# Designing a Nanobody Against a TusA Family Protein

The target is a sulfurtransferase TusA family protein from *Thalassotalea*, possibly one domain of a longer chain. Proteins of this family are small and best known for passing sulfur between partner proteins.

Target sequence: MADFLVYDGRNDKCPLPLVTTKLLLKKLASGEKAVVHLKDPGSLADIPAWLQTQRVRICQKTNADASVTLTITKE

The binder is a nanobody, a single antibody domain that usually grips its target with three loops, CDR1, CDR2 and CDR3. Residues here are numbered sequentially along each chain, not by an antibody scheme.

Starting design: QVQLQESGGGLVQAGGSLRLSCAGSGRSFSNYTIAWFRQAPGKEREFVSSINWSGGATVYRDSVKGRFTIARDNAANAVYLQMNSLKPEDTAVYYCAADSDYGDNEYWGQGTQVTVSS

This is the structural model for those sequences.
């Protein structure tokens, strides 16, 4: 069963998306995935940078509307 | 120091709806992210949905997205989980939890049973 957590943060502004992503990562079990949708420029800078300090795997995709989708896998 | 009480559980037919309520007491309820978890017999507790203090940031487990809606009413010190299109696999004890940012202080309610019959 492919199940994951979804946070749609496209309408949220810094620091809310970062705080939400940190709490979301706390709730992930090892091997689970979260999909995070972001548009705020501050969040687009801060969240990937913070994620690089965490034990996670990240895939990033920039969408046609300039929003970014992060797929985060907790290791 | 927050105390939480769930309500709204019960028995419902598949395809039906329930609204769970998480009533908070104590000061600072409105400063917490409130999350719903569920635990079916013989399974580990799993995250269902959460809503931040402002009500703007919501998170859903994908299997419930589109069917469940989380909302908060800070004036009423309450968070609600509207559960539509219920399936037998949604049967579980549902718990609300209050969590502060980065802290180890989690506050949990006692749980409310949701049973979905086919």
């Amino acid at each position: 069963m492919a199940d994951f957590l979804v946070y749609d943060g496209r309408n949220d502004k810094c620091p809310l998306p970062l705080v939400t992503t940190k709490l979301l990562l706390k709730k992930l079990a090892s091997g689970e995935k979260a999909v995070v949708h972001l548009k705020d420029p501050g969040s687009l800078a801060d969240i990937p940078a913070w994620l690089q300090t965490q034990r996670v795997r990240i895939c990033q995709k920039t969408n046609a509307d300039a929003s970014v989708t992060l797929t985060i896998t907790k290791e | 120091q927050v105390q939480l009480q769930e309500s709204g559980g019960g028995l419902v037919q598949a395809g039906g709806s329930l609204r769970l309520s998480c009533a908070g007491s104590g000061r600072s309820f409105s400063n917490y992210t409130i999350a719903w978890f569920r635990q079916a017999p013989g399974k580990e507790r799993e995250f269902v949905s959460s809503i931040n203090w402002s009500g703007g940031a919501t998170v859903y487990r994908d299997s419930v997205k589109g069917r469940f809606t989380i909302a908060r009413d800070n004036a009423a010190n309450a968070v609600y989980l509207q559960m539509n299109s219920l399936k037998p696999e949604d049967t579980a004890v549902y718990y609300c939890a209050a969590d502060s940012d980065y802290g180890d202080n989690e506050y949990w309610g006692q749980g409310t049973q949701v049973t979905v019959s086919s």

Structures and outcomes alike are computed: each verdict on binding comes from scoring a predicted complex, not from a measurement.

## How the starting design sits

The starting nanobody lies across one strand and one helix of the target. Along the strand, the backbones of binder Y60 and D62 hydrogen-bond with the backbones of target V6 and F4. Binder S63 hydrogen-bonds to target D3, and binder R61 forms salt bridges with target D3 and E32. One blemish is binder D62, whose negative charge lies close to that of target D3.

Over the helix, binder N52, W53 and A57 in CDR2 cover target L16, with W53 also reaching V19 and A57 reaching T20 and Y7. Binder T33 in CDR1 rests against target L23. At the far end are two target lysines, K26 and K27, met by the acidic CDR3 residues D99 and E106 and by the framework aromatics F37 and F47.

## The binder loops along the target helix

Trial 1 tested the replacement D99L in CDR3. Predicted binding was weaker, and the starting design remained the working design. Binder D99 had formed salt bridges with target K26 and K27, whereas L99 was not placed with confidence. Leucine has no charge to offer two lysines, which probably accounts for the loss.

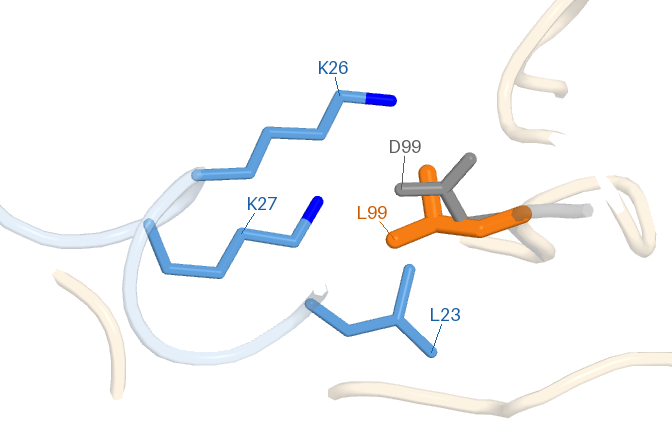
Close-up of D99L on the binder, with the old side chain in gray, the new one in orange, and target residues L23, K26 and K27 in blue. Throughout, dashed lines are the polar contacts of just the one model drawn; the text goes by what most predictions agree on, which may be fewer bonds.

Trial 2 made the replacement T33S in CDR1. It brought a large predicted gain, so S33 was carried forward. Binder T33 had rested against target L23, and the smaller S33 only grazes it. The contacts therefore don't explain the gain, though serine's smaller size may ease a tight spot.

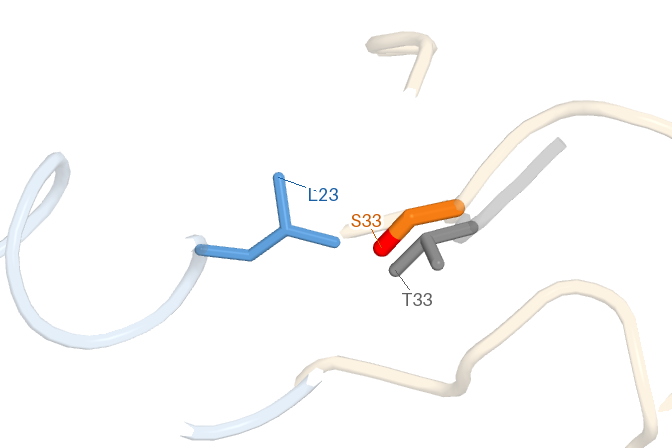
Close-up of T33S on the binder, with target residue L23.

In trial 3 the replacement was G56K, in CDR2. The variant scored below the working design, which kept its glycine. Binder G56 had lightly touched target D12, and K56 did little more, brushing D12 and L16. A lysine could in principle pair with an aspartate, but no salt bridge appeared in the model, and the contacts don't show why the change cost anything.

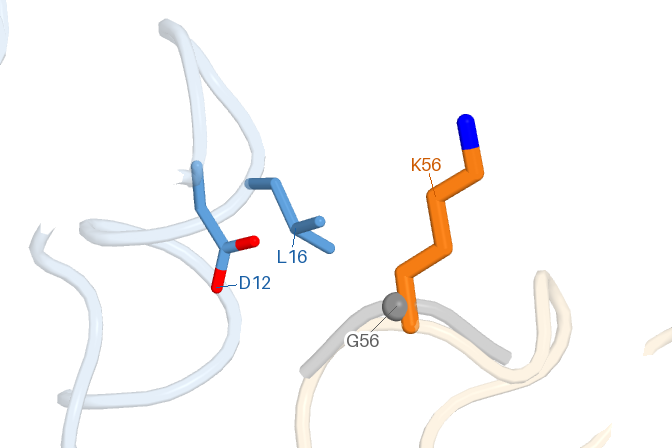
Close-up of G56K on the binder, with target residues D12 and L16.

Trial 4 turned to CDR3 with the replacement S100V. Computed binding went down sharply, and S100 stayed. That serine had made only slight contact with target L23, and the model could not settle where V100 should go. Valine is bulkier than serine and lacks its polar group, so either difference may have hurt.

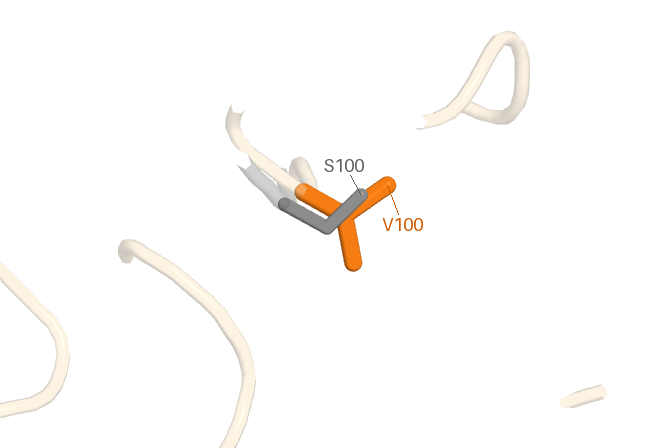
Close-up of S100V on the binder, where no target residue is close enough to be drawn.

Trial 5 returned to CDR1 with the replacement S33V. The result was a large predicted loss, so the working design kept S33. The serine's light touch on target L23 gave way to a valine without a trustworthy placement. Valine is close to threonine in size, and both scored below serine here, which suggests that a small side chain suits this position.

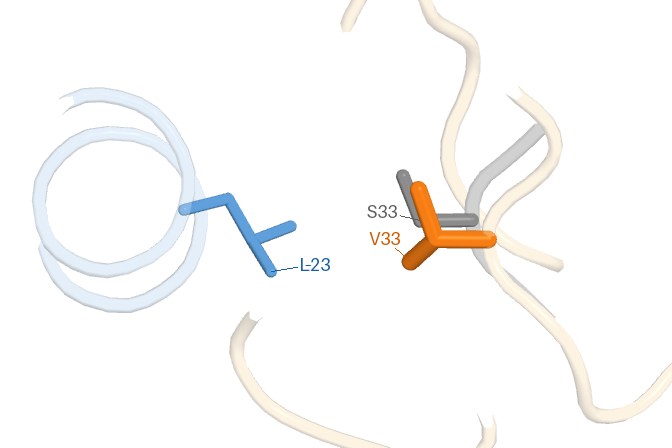
Close-up of S33V on the binder, with target residue L23.

Trial 6 tried the replacement S54T in CDR2. Predicted binding was weaker than for the working design, which was left unchanged. Binder S54 had just reached target L16, while T54 held no lasting contact with the target. Threonine keeps the hydroxyl group but adds bulk, so the extra size is the likelier problem.

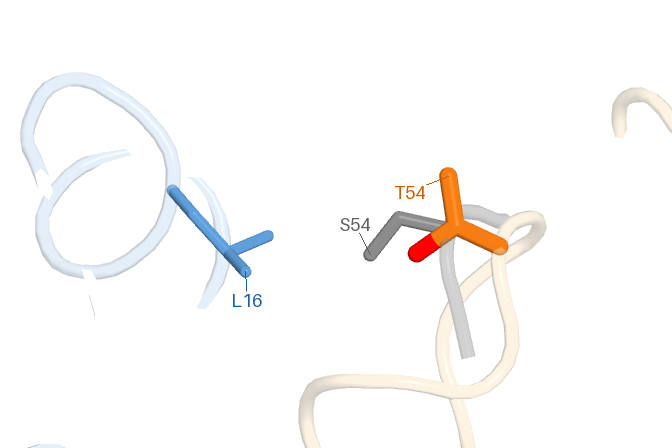
Close-up of S54T on the binder, with target residue L16.

## CDR1 beside K27

Trial 7 combined three replacements: A35W in CDR1, T58L in CDR2 and D99W in CDR3. Together they scored far below the working design, and none was kept. Binder A35 had lightly touched target K27, T58 had skimmed target V6, Y7 and D8, and D99 had held its salt bridges with K26 and K27. None of the three new side chains was confidently placed. Giving up the charge at position 99 probably contributed, as D99L alone had also lost ground, but the shares of the three edits can't be separated.

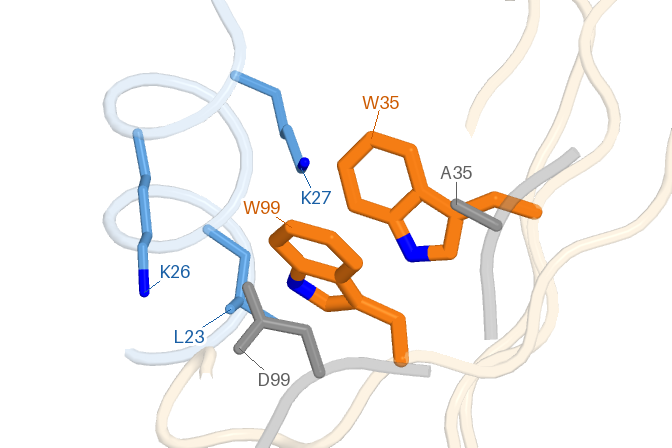
Close-up of D99W and A35W on the binder, with target residues L23, K26 and K27.

Trial 8 tested position 35 by itself, with the replacement A35L. Again there was a large predicted loss, and A35 stayed. The alanine's faint contact with target K27 was replaced by a leucine of uncertain position. Leucine adds bulk beside a charged lysine without adding any charge to match it, a plausible reason for the drop.

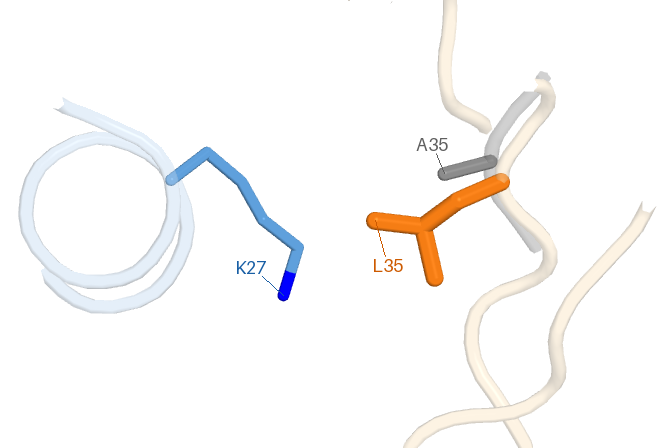
Close-up of A35L on the binder, with target residue K27.

## CDR2 over the helix and strand

Trial 9 made the replacement N52L in CDR2. Computed binding went up, and L52 joined S33 in the working design. Binder N52 had covered target L16, and L52 covered both L16 and V19. A nonpolar side chain is a natural match for two nonpolar neighbors, so the gain probably reflects that wider greasy contact.

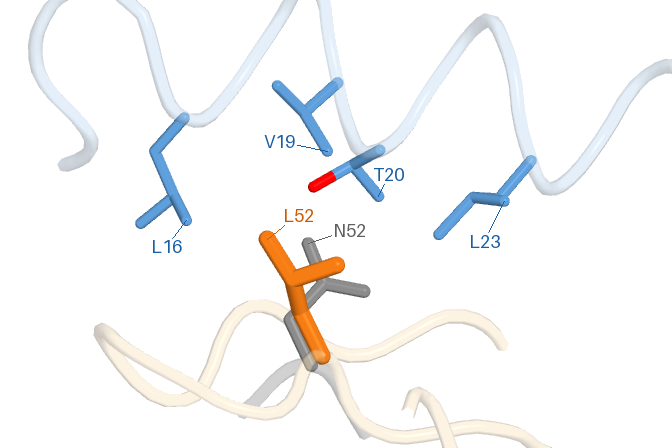
Close-up of N52L on the binder, with target residues L16, V19, T20 and L23.

Next to it, trial 10 tested the replacement S54D. Predicted binding was much weaker, and S54 was retained. The aspartate still only grazed target L16, as the serine had, while binder A57 lost its own contact with L16. Placing a negative charge beside a nonpolar leucine is probably unfavorable.

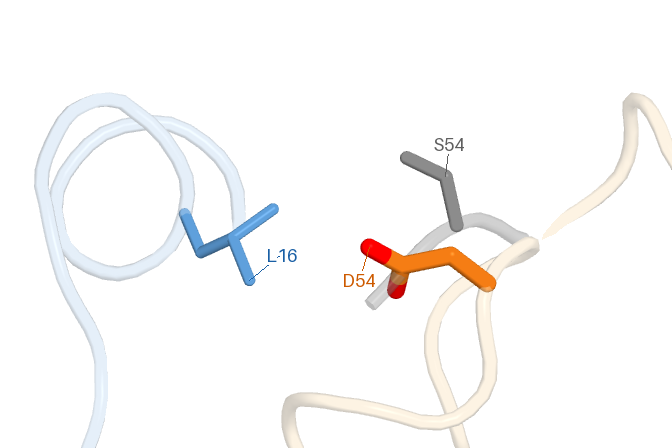
Close-up of S54D on the binder, with target residue L16.

In trial 11, V59L changed a CDR2 residue that faces both strand and helix. This variant fell far below the working design in the predictions, so V59 remained. The valine had nestled against target Y7 and L24, but the model gave no reliable position for the leucine. Both side chains are nonpolar, so the larger size of leucine is the likely difficulty.

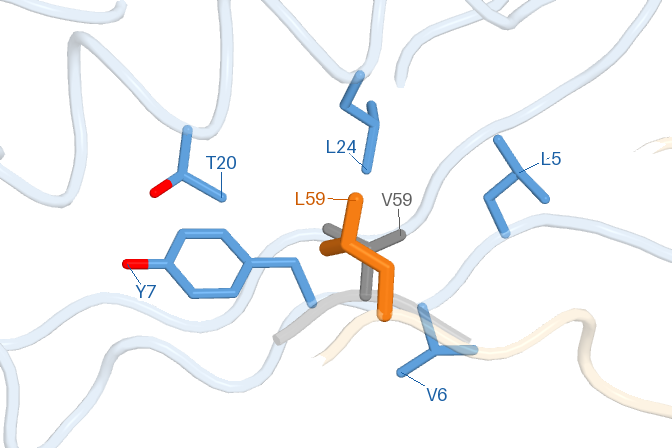
Close-up of V59L on the binder, with target residues L5, V6, Y7, T20 and L24.

## From K27 to V19

Trial 12 came back to CDR1 with the replacement A35E. The variant scored above the working design, and E35 was carried forward alongside S33 and L52. In the working design A35 had no lasting contact with the target, whereas E35 formed a salt bridge with target K27. Binder A57 lost its contact with target L16, yet the predicted balance was still favorable. Opposite charges offer a simple explanation, and one that also fits the poor showing of leucine here.

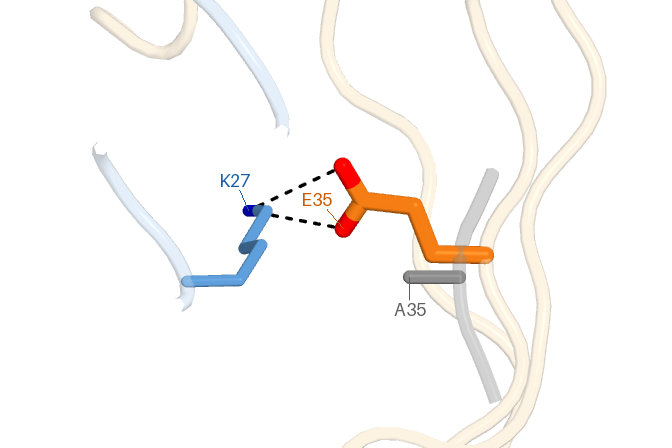
Close-up of A35E on the binder, with target residue K27.

Trial 13 made the replacement W53R in CDR2. It was a predicted loss, and the tryptophan stayed. Binder W53 had lain against target V19, and R53 kept no steady hold on the target. The backbone of binder Y102 gained a hydrogen bond to target K26, but that did not make up the difference. A charged arginine is a poor substitute for a large aromatic ring beside a nonpolar valine.

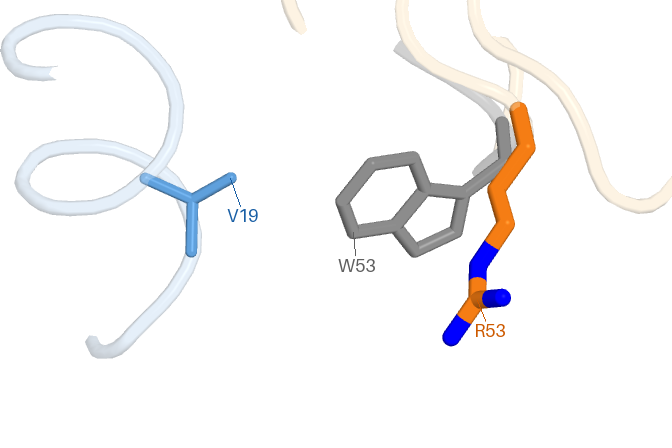
Close-up of W53R on the binder, with target residue V19.

Trial 14 joined three replacements: E35A in CDR1, L52N in CDR2 and Y102F in CDR3. Predicted binding was far weaker, and the working design kept all three of its residues. A35 no longer had a salt bridge with target K27, and N52 covered target L16 but not V19. Residue 102 had no steady contact either before or after. Binder A57 regained target L16 and binder R61 a salt bridge with target E32, without rescuing the variant. Two of these edits reversed changes that had each helped alone, so a loss is unsurprising, but its parts can't be apportioned.

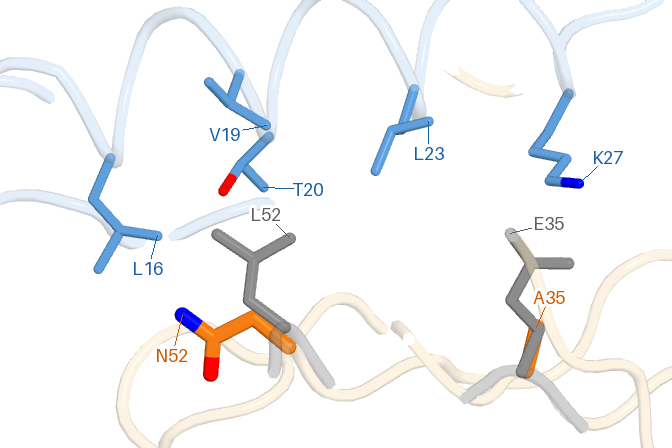
Close-up of L52N and E35A on the binder, with target residues L16, V19, T20, L23 and K27.

## The CDR2 face around L16 and V19

Trial 15 tested W53 again, this time with the replacement W53L. The variant scored below the working design, which held on to its tryptophan. The leucine lost the contact with target V19. Nearby, binder L52 spread to target T20 and L23 and A57 touched L16, but binder F37 came away from target K27 and V59 from Y7. Leucine is nonpolar too, so the smaller surface it offers, compared with tryptophan, is the likely weakness.

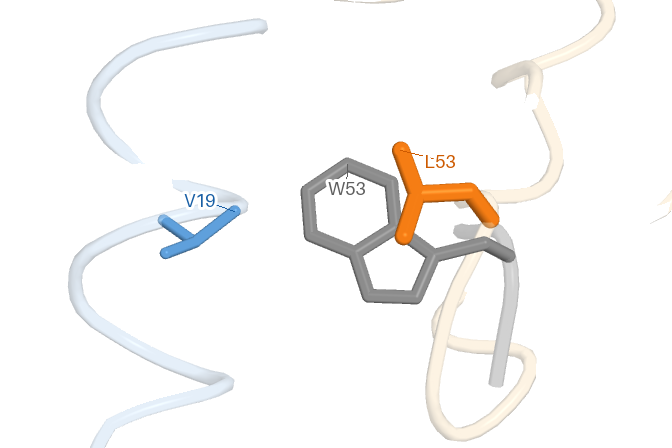
Close-up of W53L on the binder, with target residue V19.

Trial 16 combined L52I and T58I in CDR2 with E106D in CDR3. Together they gave a predicted gain, and all three were carried forward. I52 kept its hold on target L16 and exchanged V19 for T20, while I58 grazed target V6, Y7 and D8 much as the threonine had. D106 gave up the salt bridge with target K27 and only skimmed K26. Binder A57 regained target L16, and K65 lost V6. This mixture of gains and losses doesn't show which replacement helped.

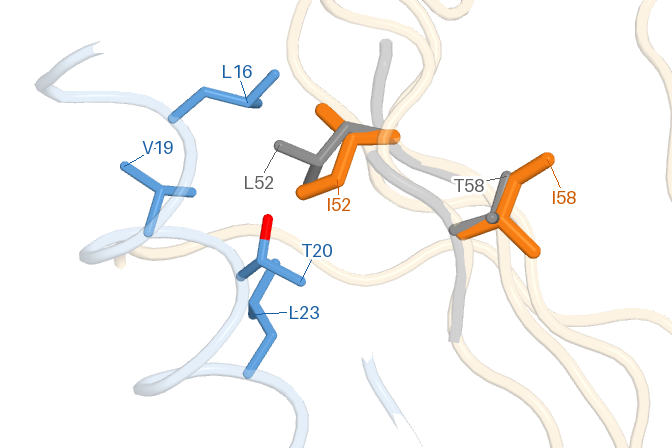
Close-up of L52I and T58I on the binder, with target residues L16, V19, T20 and L23.

The working design after trial 16 is the overall best, with a large predicted gain over the start. It differs from the start by T33S, A35E, N52I, T58I and E106D.

Final design: QVQLQESGGGLVQAGGSLRLSCAGSGRSFSNYSIEWFRQAPGKEREFVSSIIWSGGAIVYRDSVKGRFTIARDNAANAVYLQMNSLKPEDTAVYYCAADSDYGDNDYWGQGTQVTVSS

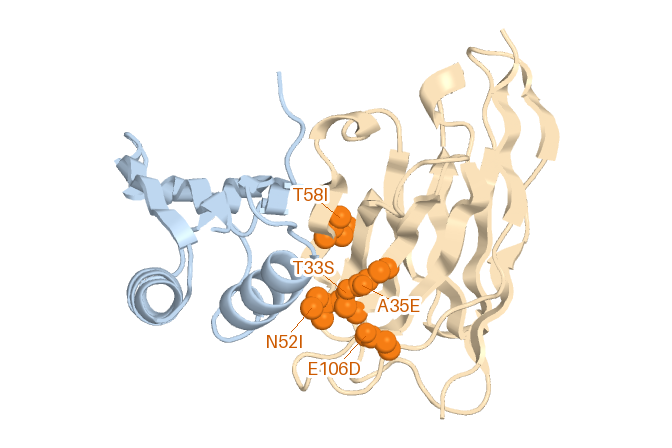
The whole final complex, with the target in pale blue, the binder in pale orange, and the side chains that differ from the start as orange spheres.

## What this target wants from a binder

The predictions favor negative charge opposite target K26 and K27. Binder D99 meets both and E35 meets K27, while large uncharged side chains at either position went with losses. The charge at 106 is less clear, since shortening it was tested only in company.

Over target L16, V19 and T20, they favor a nonpolar side chain at position 52. Leucine beat asparagine there directly, but isoleucine's edge over leucine is unproven because it arrived with two other edits, T58I among them. W53 is best left as a broad aromatic, and V59 as a compact nonpolar residue between target Y7 and L24.

Where the loops pass close to the helix, small residues did best: serine at 33, 54 and 100, and glycine at 56. Added bulk is the thing to avoid there, as is a negative charge at 54.

Along the target's strand, the backbone pairing of Y60 and D62, the salt bridge from R61 to target D3 and the hydrogen bonds from S63 persist in the final model. None of these residues was varied, so keeping them is a sensible default rather than a tested lesson. The like charges of binder D62 and target D3 also remain, an open question for further design.